Editing a nanobody against a Streptomyces helix-turn-helix regulator

The target was a helix-turn-helix transcriptional regulator from Streptomyces.

Target sequence: MRAMPRSNNDKFPLFYVTDGPWPQVVLAPTAPLSAHCGLLLARDLDRTMRSRELSLRGLAEMAQVAHSTVARVLNGEVLPDIGTLTRLEDALDLQLWPGPAAVRAAAAGGTANPGRL

Starting nanobody, numbered sequentially along its chain: QVQLVESGGGLVQAGGSLRLSCAASGFTFSDILSGWYRQAPGKQRELVAAIDRNGDGNYGDSVKGRFTISRGNAKNTVYLQMNSLSVEDTAVYYCARNWTPFDPDHDLRIQRYWGQGTQVTVSS

Computed backbone of the complex, before any changes:
């Protein structure tokens, strides 16, 4: 597979924040779908950790990932690679990555909050 | 209490240069991402440049190659060197800093702090 990067022009999600405190933020109109997916992932991960009373280290141990990686994903500093994402989803028994269709549906006001996730 | 002070704005002729500074005080947290944003009249605020915790600069497409972001040695000040300025660069420039606690066992929510803005006006 060619190393053709969505990441060549796509920055990490935090880069595109124009207003608000992470993760309850406004992303720039130029933000790519990957940044929106990363924001949704961070929100879902944070919500799940709070509801299950999981610490950063606890989740990192369960998923066998570095705690600094979990922290950076939560803060929008990186997008997780597929391996990390898979381990987190397996450890939590949840789908975390929303994919572009879910981002478009949320942007179209398809559920809960008009204009928000 | 965190305070951000921007300086270095002003009036400059097209083709000229300016250097903006953003000094922070009251910080006891890890600096995750610091950057400059700008807002021209009637437009949404847009990202200009950001420097991450590794010191790597990231730039918006319209300023790439002309602007350079950097940190001072003590990391309490972030600079934006703006070269080859044009009328389209006229805006209020805002410094933003993103910080998180050093302790990885606690809630690592990012705190974002904004400066009050500094006017940059480029005359033709």
């Amino acid at each position: 597979m060619r190393a053709m990067p969505r990441s060549n022009n796509d920055k990490f999600p935090l880069f595109y924040v124009t207003d608000g405190p992470w993760p309850q933020v406004v992303l720039a109109p130029t933000a790519p779908l990957s940044a929106h997916c990363g924001l949704l992932l961070a929100r879902d991960l944070d919500r799940t950790m709070r509801s299950r009373e999981l610490s950063l280290r606890g989740l990192a141990e369960m998923a066998q990932v570095a705690h600094s990686t979990v922290a950076r994903v939560l803060n929008g500093e990186v997008l997780p690679d597929i391996g990390t994402l898979t381990r987190l989803e397996d450890a939590l028994d949840l789908q975390l990555w929303p994919g572009p269709a879910a981002v478009r549906a949320a942007a179209a006001g398809g559920t809960a909050n008009p204009g928000r996730l | 209490q965190v305070q951000l002070v921007e300086s270095g704005g002003g009036l400059v002729q097209a083709g000229g240069s300016l250097r903006l500074s953003c000094a922070a005080s009251g910080f006891t947290f890890s600096d995750i991402l610091s950057g400059w944003y700008r807002q021209a009249p009637g437009k949404q605020r847009e990202l200009v440049a950001a420097i991450d915790r590794n010191g790597d600069g990231n730039y918006g497409d319209s300023v790439k190659g002309r602007f350079t972001i950097s940190r001072g040695n003590a990391k309490n000040t972030v600079y934006l060197q703006m070269n080859s300025l044009s009328v389209e660069d006229t805006a209020v420039y805002y410094c933003a800093r993103n910080w998180t606690p050093f302790d990885p066992d606690h809630d690592l929510r990012i705190q974002r702090y904004w400066g009050q803005g500094t006017q940059v006006t480029v005359s033709s």

All structures and changes in binding described here were computed by a model assessing predicted interfaces, and none was measured.

Candidate 1. The binder edits I to W at position 32 in CDR1, with D to Q at 107 and R to K at 109 in CDR3, ranked worse than the start, which remained the working design. Binder I32 had rested against target E77, while D107 and R109 had formed salt bridges to target R50 and D46, respectively. Losing the aspartate's charge may have contributed, but the candidate could not be placed reliably on the target.

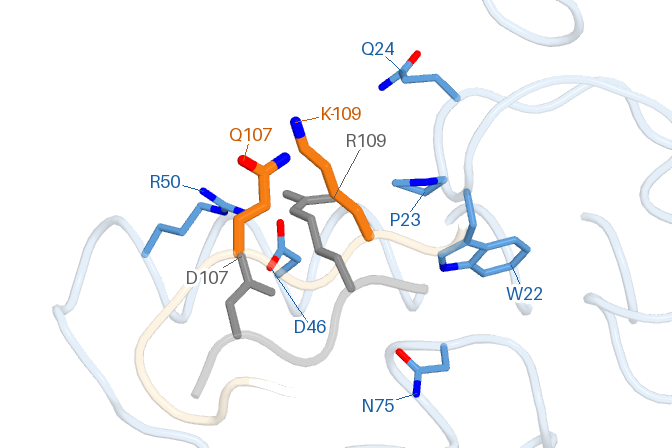
R to K at position 109 and D to Q at 107 near target D46 and R50, with old side chains gray, new ones orange and target residues blue. These views use one predicted model apiece and draw its polar contacts as dashes; the text follows the consensus of the predictions, so the two can differ.

Candidate 2. Three edits, L to V at position 33 in CDR1, N to V at 58 in CDR2 and I to V at 110 in CDR3, gave a poorer predicted binder. Originally, L33 met target F12 and L14, N58 met target F15, and I110 sat against target L14, W22 and N75. Trimming two hydrophobic side chains together may have loosened the fit, though the new pose was too uncertain to tell.

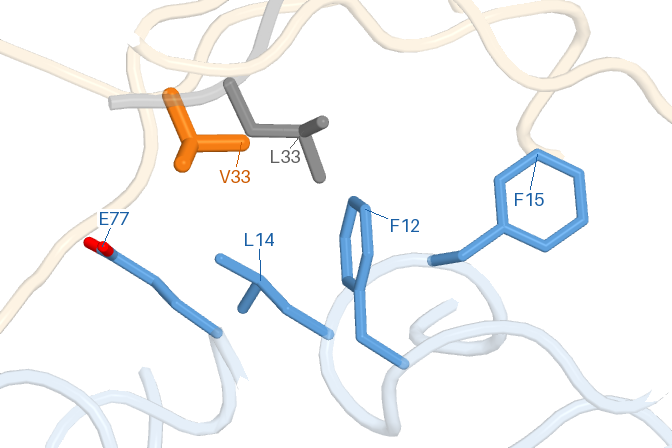
L to V at position 33, with target F12, L14 and F15.

Candidate 3. Y to W at position 59 in CDR2, with N to L at 98 and L to V at 108 in CDR3, was predicted to be damaging. Binder Y59 and N98 had only grazed target F15 and L14, respectively, whereas L108 had nestled against target L56 and A71. A shorter valine might not reach that patch, but no dependable pose emerged.

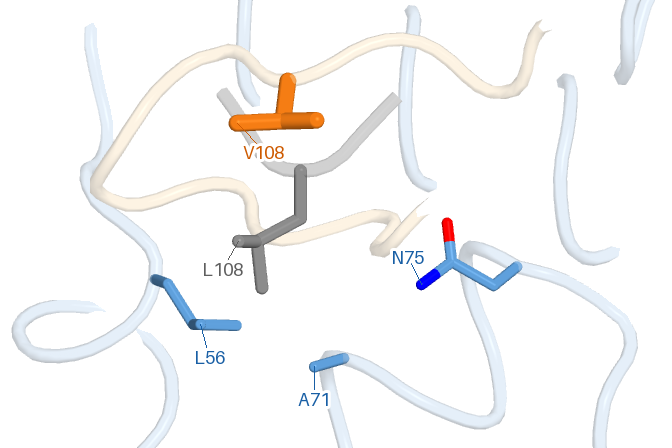
L to V at position 108, laid onto the earlier design's pose, with target L56, A71 and N75.

Candidate 4. In CDR3, H to G at position 106, I to V at 110 and R to I at 112 ranked better, and this became the working design. Binder V110 kept the isoleucine's packing partners and added a backbone hydrogen bond to target N75. Where R112 had leaned on target V17, I112 lightly touched the largely nonpolar target residues L14, V17, G20 and W22. G106 brushed target L56, whereas the histidine had lacked a steady partner. The new bond and a more flexible loop may have outweighed two losses: the D107 salt bridge to target R50 and the packing of L108 against target L56.

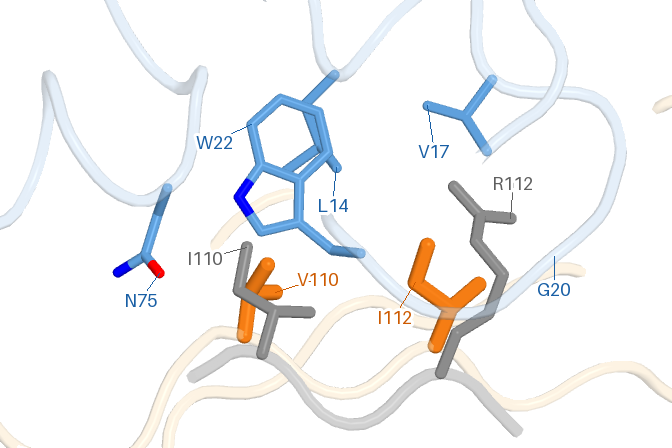
I to V at position 110 and R to I at 112, with target L14, V17, W22 and N75.

Candidate 5. Combining L to V at position 33, R to S at 109 and I to Y at 112 produced a far poorer predicted binder. Binder R109 had paired with target D46 and lain against target L74, despite the like charge of target R50 nearby. Serine offers neither that charge nor that reach, and tyrosine might have crowded target V17 and W22. Without a trustworthy pose, both explanations stayed tentative.

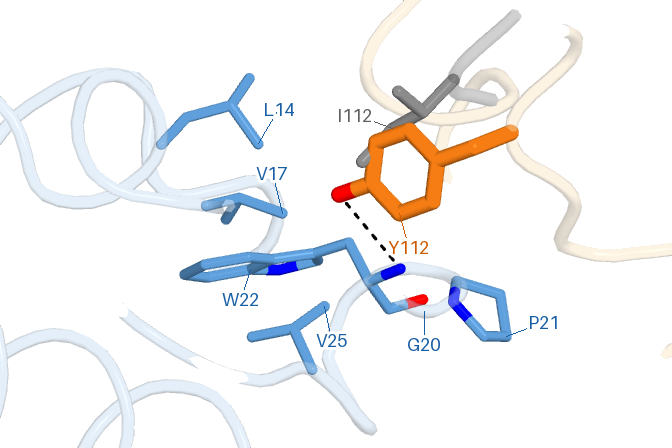
I to Y at position 112, with target L14, V17, G20 and W22.

Candidate 6. L to F at position 33, with T to L at 100 and V to T at 110 in CDR3, ranked far worse. Binder T100 had made only glancing contact with target N75. Threonine at 110 would keep valine's shape but bring a hydroxyl toward hydrophobic target L14 and W22, while phenylalanine would need more room beside target F12. The model settled on no clear arrangement, leaving the cause open.

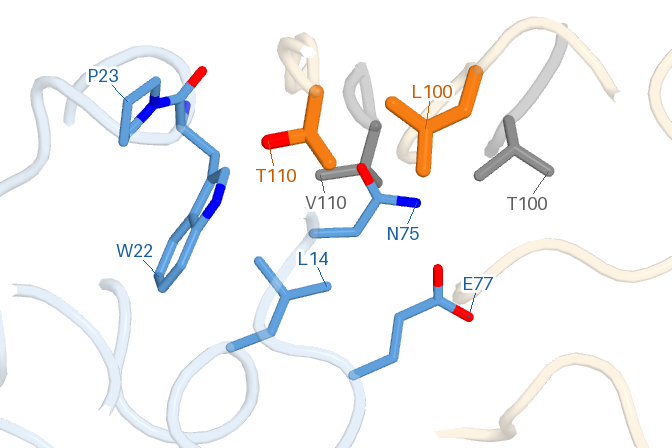
V to T at position 110 and T to L at 100, with target L14, W22 and N75.

Candidate 7. The pair N to V at position 58 and R to N at 109 was predicted to be severely damaging. In the working design, N58 hydrogen-bonded to target K11 and lay against target F15. Valine's side chain cannot form hydrogen bonds, and neutral asparagine cannot replace the salt bridge to target D46. Either loss might have mattered, but the new contacts could not be established.

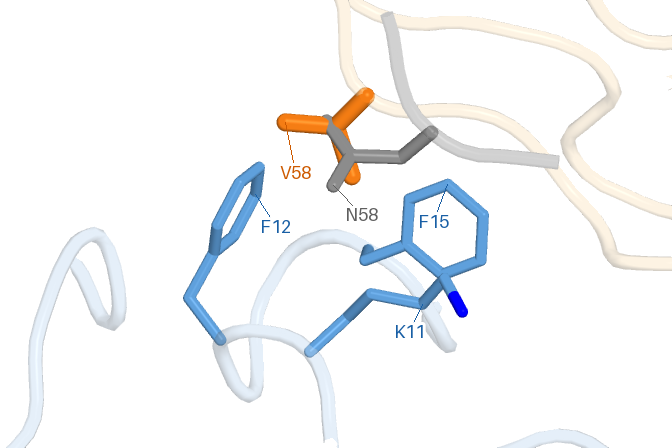
N to V at position 58, with target K11, F12 and F15.

Candidate 8. With L to F at position 33 and R to K at 109, the design ranked far worse. Its placement was again uncertain. Lysine kept the positive charge, so charge alone was insufficient in this combination. Target D46 may prefer arginine's broad hydrogen-bonding group, or phenylalanine may have fitted poorly where leucine had met target F12 and L14.

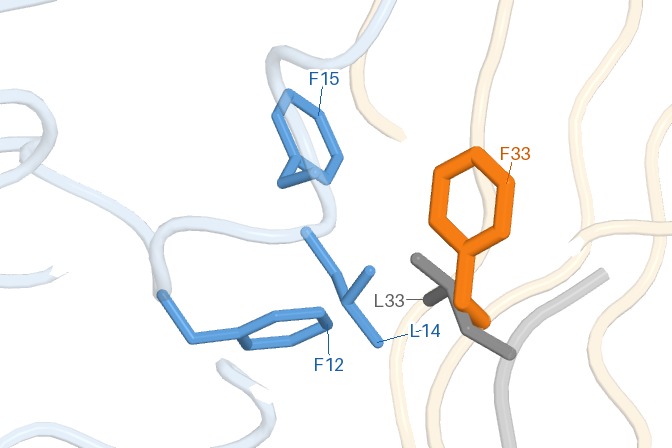
L to F at position 33, with target F12, L14 and F15.

Candidate 9. Two CDR2 edits, A to W at position 50 and D to N at 52, made a much poorer predicted binder. Binder A50 had sat directly against target F15, while D52 had no consistent partner. Tryptophan plausibly claimed space that the target's ring needed, although there was no reliable complex in which to check this.

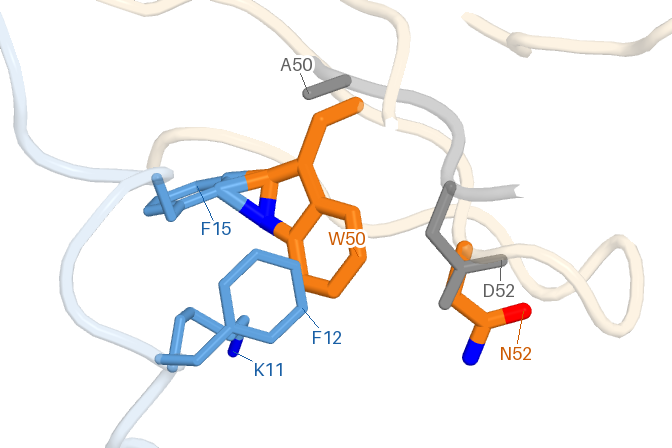
A to W at position 50 and D to N at 52, with target K11, F12 and F15.

Candidate 10. R to S at position 53 in CDR2, G to Y at 106 and R to K at 109 together ranked far worse. Binder R53 had formed a salt bridge with target E77 while lying near positively charged target R72, so serine removed both an attraction and a possible repulsion. Tyrosine may have restricted the loop beside target L56, and lysine may have paired less well with target D46. The pose was too doubtful to separate these effects.

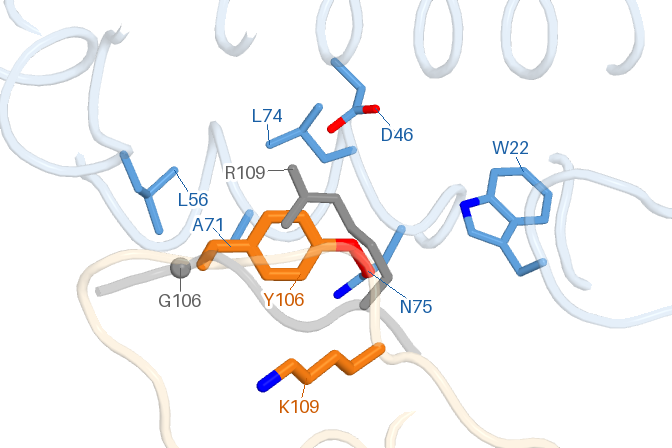
R to K at position 109 and G to Y at 106, with target D46, L56 and L74.

Candidate 11. N to V at position 58, with F to E at 102 and D to Y at 107 in CDR3, was predicted to be advantageous, and all three entered the working design. Binder D107 had scarcely reached target R50. Y107 lay against target M49, R50 and L54, hydrogen-bonding through its own backbone to target R50 and also bonding to the backbone of target L54. A broad ring with a polar tip suited that mixed surface and was the likeliest source of the gain, though it was not tested alone. V58 retained contact with target F15 but lost the bond to target K11, and neither residue at 102 engaged the target steadily.

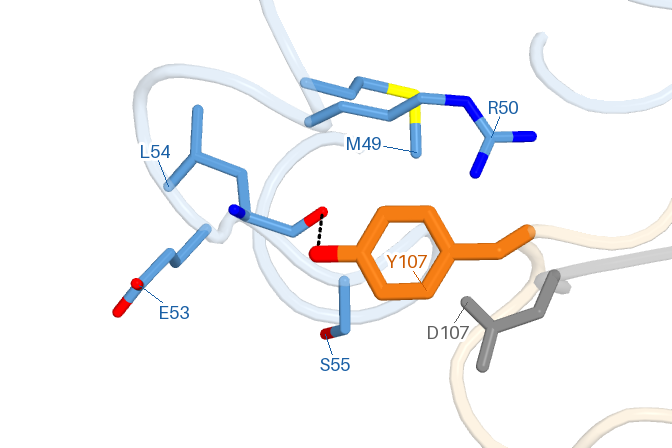
D to Y at position 107, with target M49, R50 and L54.

Candidate 12. L to V at position 33 and G to I at 57 in CDR2 gave a far better predicted binder, which became the working design. Leucine had been contacting target L14 and F15, and valine reached both plus target F12. I57, like the glycine, only skimmed target K11, while binder framework residue L47 gained contact with target Y16. The smaller valine may have let this target segment settle closer. It had also appeared in unsuccessful candidates 2 and 5, so any benefit apparently depended on the accompanying residues.

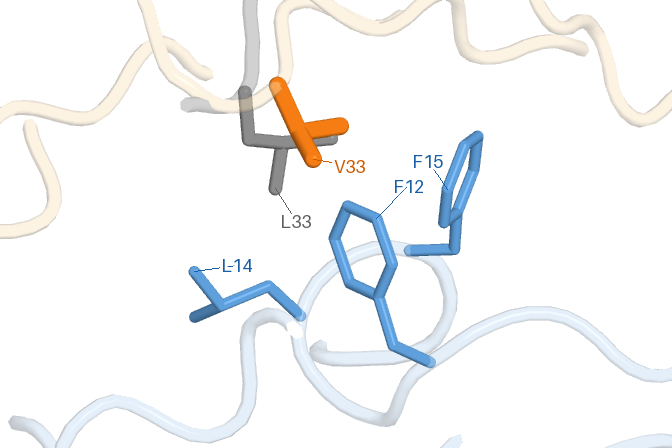
L to V at position 33, with target F12, L14 and F15.

Candidate 13. I to M at position 51 in CDR2 and V to Y at 110 ranked far worse. Binder position 51 stayed at the fringe of target F15. Y110 still met target L14, W22 and N75, but the backbone bond to N75 disappeared. In the binder framework, Y37 lost its hydrogen bond to the backbone of target F15, and R45 and L47 lost their packing against target T18 and Y16. The larger ring may have shifted the whole interface.

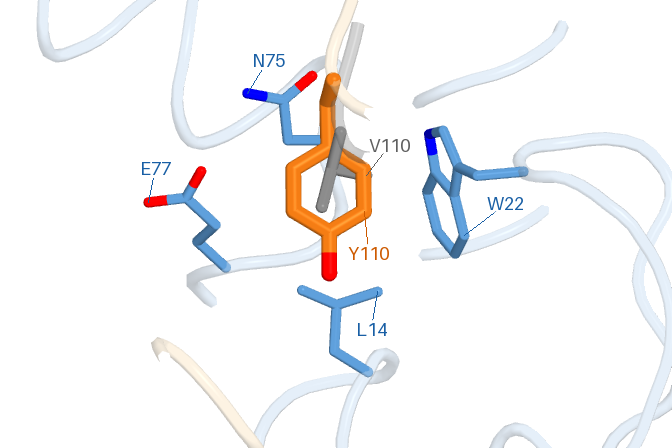
V to Y at position 110, with target L14, W22 and N75.

Candidate 14. V to L at position 33 with A to I at 50 was predicted to be strongly damaging. Both positions kept their partners, including target F15. However, binder I32 lost target F12, Y37 lost its bond to the target backbone, L47 lost target Y16, and R53 approached the like charge of target R72. Extra bulk around target F15 probably preserved local contacts at the expense of their neighbors.

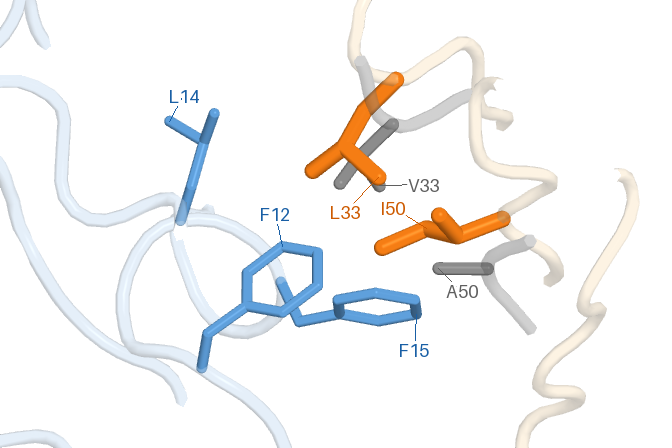
V to L at position 33 and A to I at 50, with target F12, L14 and F15.

Candidate 15. The edits I to K at position 32, V to W at 33 and D to Q at 56 in CDR2 yielded a far poorer predicted binder. Binder I32 had contacted target F12, L14 and E77, but lysine kept only E77. W33 also lost target L14, Q56 gave up faint contacts with target K11 and F15, and L47 parted from target Y16. This hydrophobic patch seemed ill suited to the added charge, the added bulk, or both.

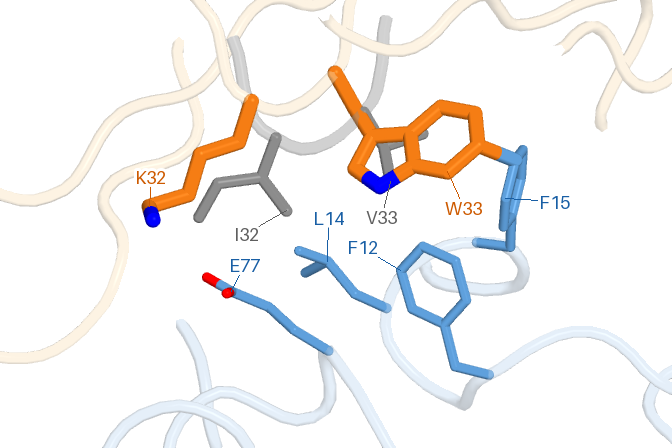
V to W at position 33 and I to K at 32, with target F12, L14, F15 and E77.

Candidate 16. I to L at position 32, with P to W at 104 and I to L at 112 in CDR3, ranked far worse. Binder L32 lost target F12, and L112 merely brushed target V17, G20 and W22, where isoleucine had packed against V17. Proline had grazed target R57, and tryptophan added only a light touch on target H67. Elsewhere, Y107 gained target L56, but D52 lost target F12 and R109 lost target L74. Side-chain branching may have mattered, as may the loss of proline's rigidity.

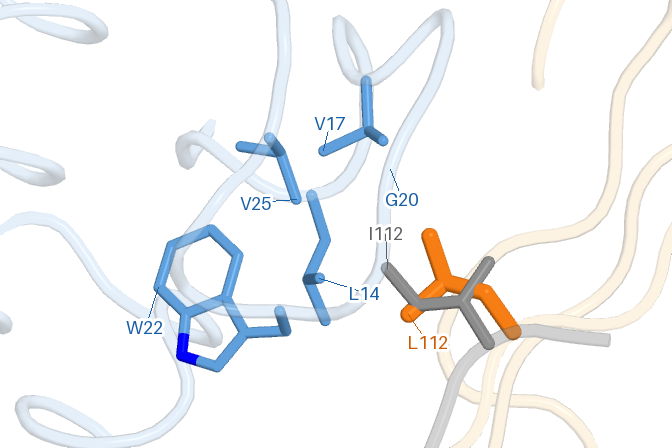
I to L at position 112, with target V17, G20 and W22.

Candidate 17. D to H at position 52, N to F at 98 and T to S at 100 were predicted to be highly damaging. Binder H52 kept the aspartate's contacts with target F12 and F15, and F98 turned a slight contact with target L14 into packing against L14 and V17. However, S100 lost threonine's hydrogen bond to target N75. Binder I32 also lost target F12, V33 and Y37 lost their hold on target F15, and R53 neared target R72. The new rings may have displaced more useful contacts than they made.

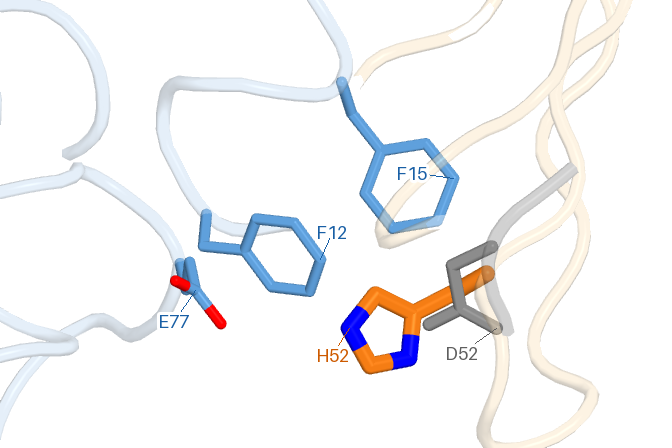
D to H at position 52, with target F12, F15 and E77.

The best design overall was candidate 12, which ranked far better than the start and had a confidently predicted interface. It carried V33, I57, V58, E102, G106, Y107, V110 and I112, from candidates 4, 11 and 12.

Final sequence: QVQLVESGGGLVQAGGSLRLSCAASGFTFSDIVSGWYRQAPGKQRELVAAIDRNGDIVYGDSVKGRFTISRGNAKNTVYLQMNSLSVEDTAVYYCARNWTPEDPDGYLRVQIYWGQGTQVTVSS

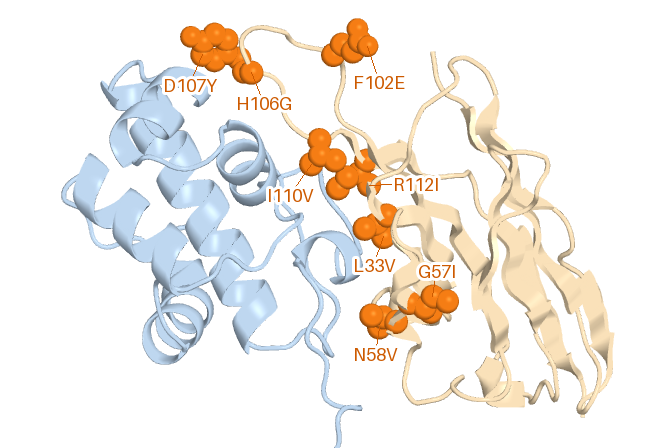
The whole final complex, with the target pale blue, the binder pale orange and side chains that differ from the start as orange spheres.

The predictions favored compact side chains against target F12, L14 and F15: hydrophobic I32, V33, A50 and V58 on the binder, alongside D52. The framework extended this surface, with Y37 hydrogen-bonding to the backbone of target F15, L47 meeting target Y16, and R45 and W114 meeting target T18. In CDR3, they favored valine at 110 against target L14, W22 and N75, isoleucine at 112 against target V17, and hydrogen bonds to target N75 from T100 and the backbone of V110. Binder arginines 53 and 109 supplied salt bridges to target E77 and D46. Tyrosine at 107 accompanied a gain, although its contacts were not among the final design's main ones.

The predictions disfavored added bulk at binder positions 33, 50 and 110, a charge at 32, a polar side chain at 110, and every tested replacement of R109, even lysine. Because edits always came in groups, each preference was an inference. Together they pointed to side chains small enough to let the target's hydrophobic segment lie close, with the surrounding hydrogen bonds and salt bridges intact.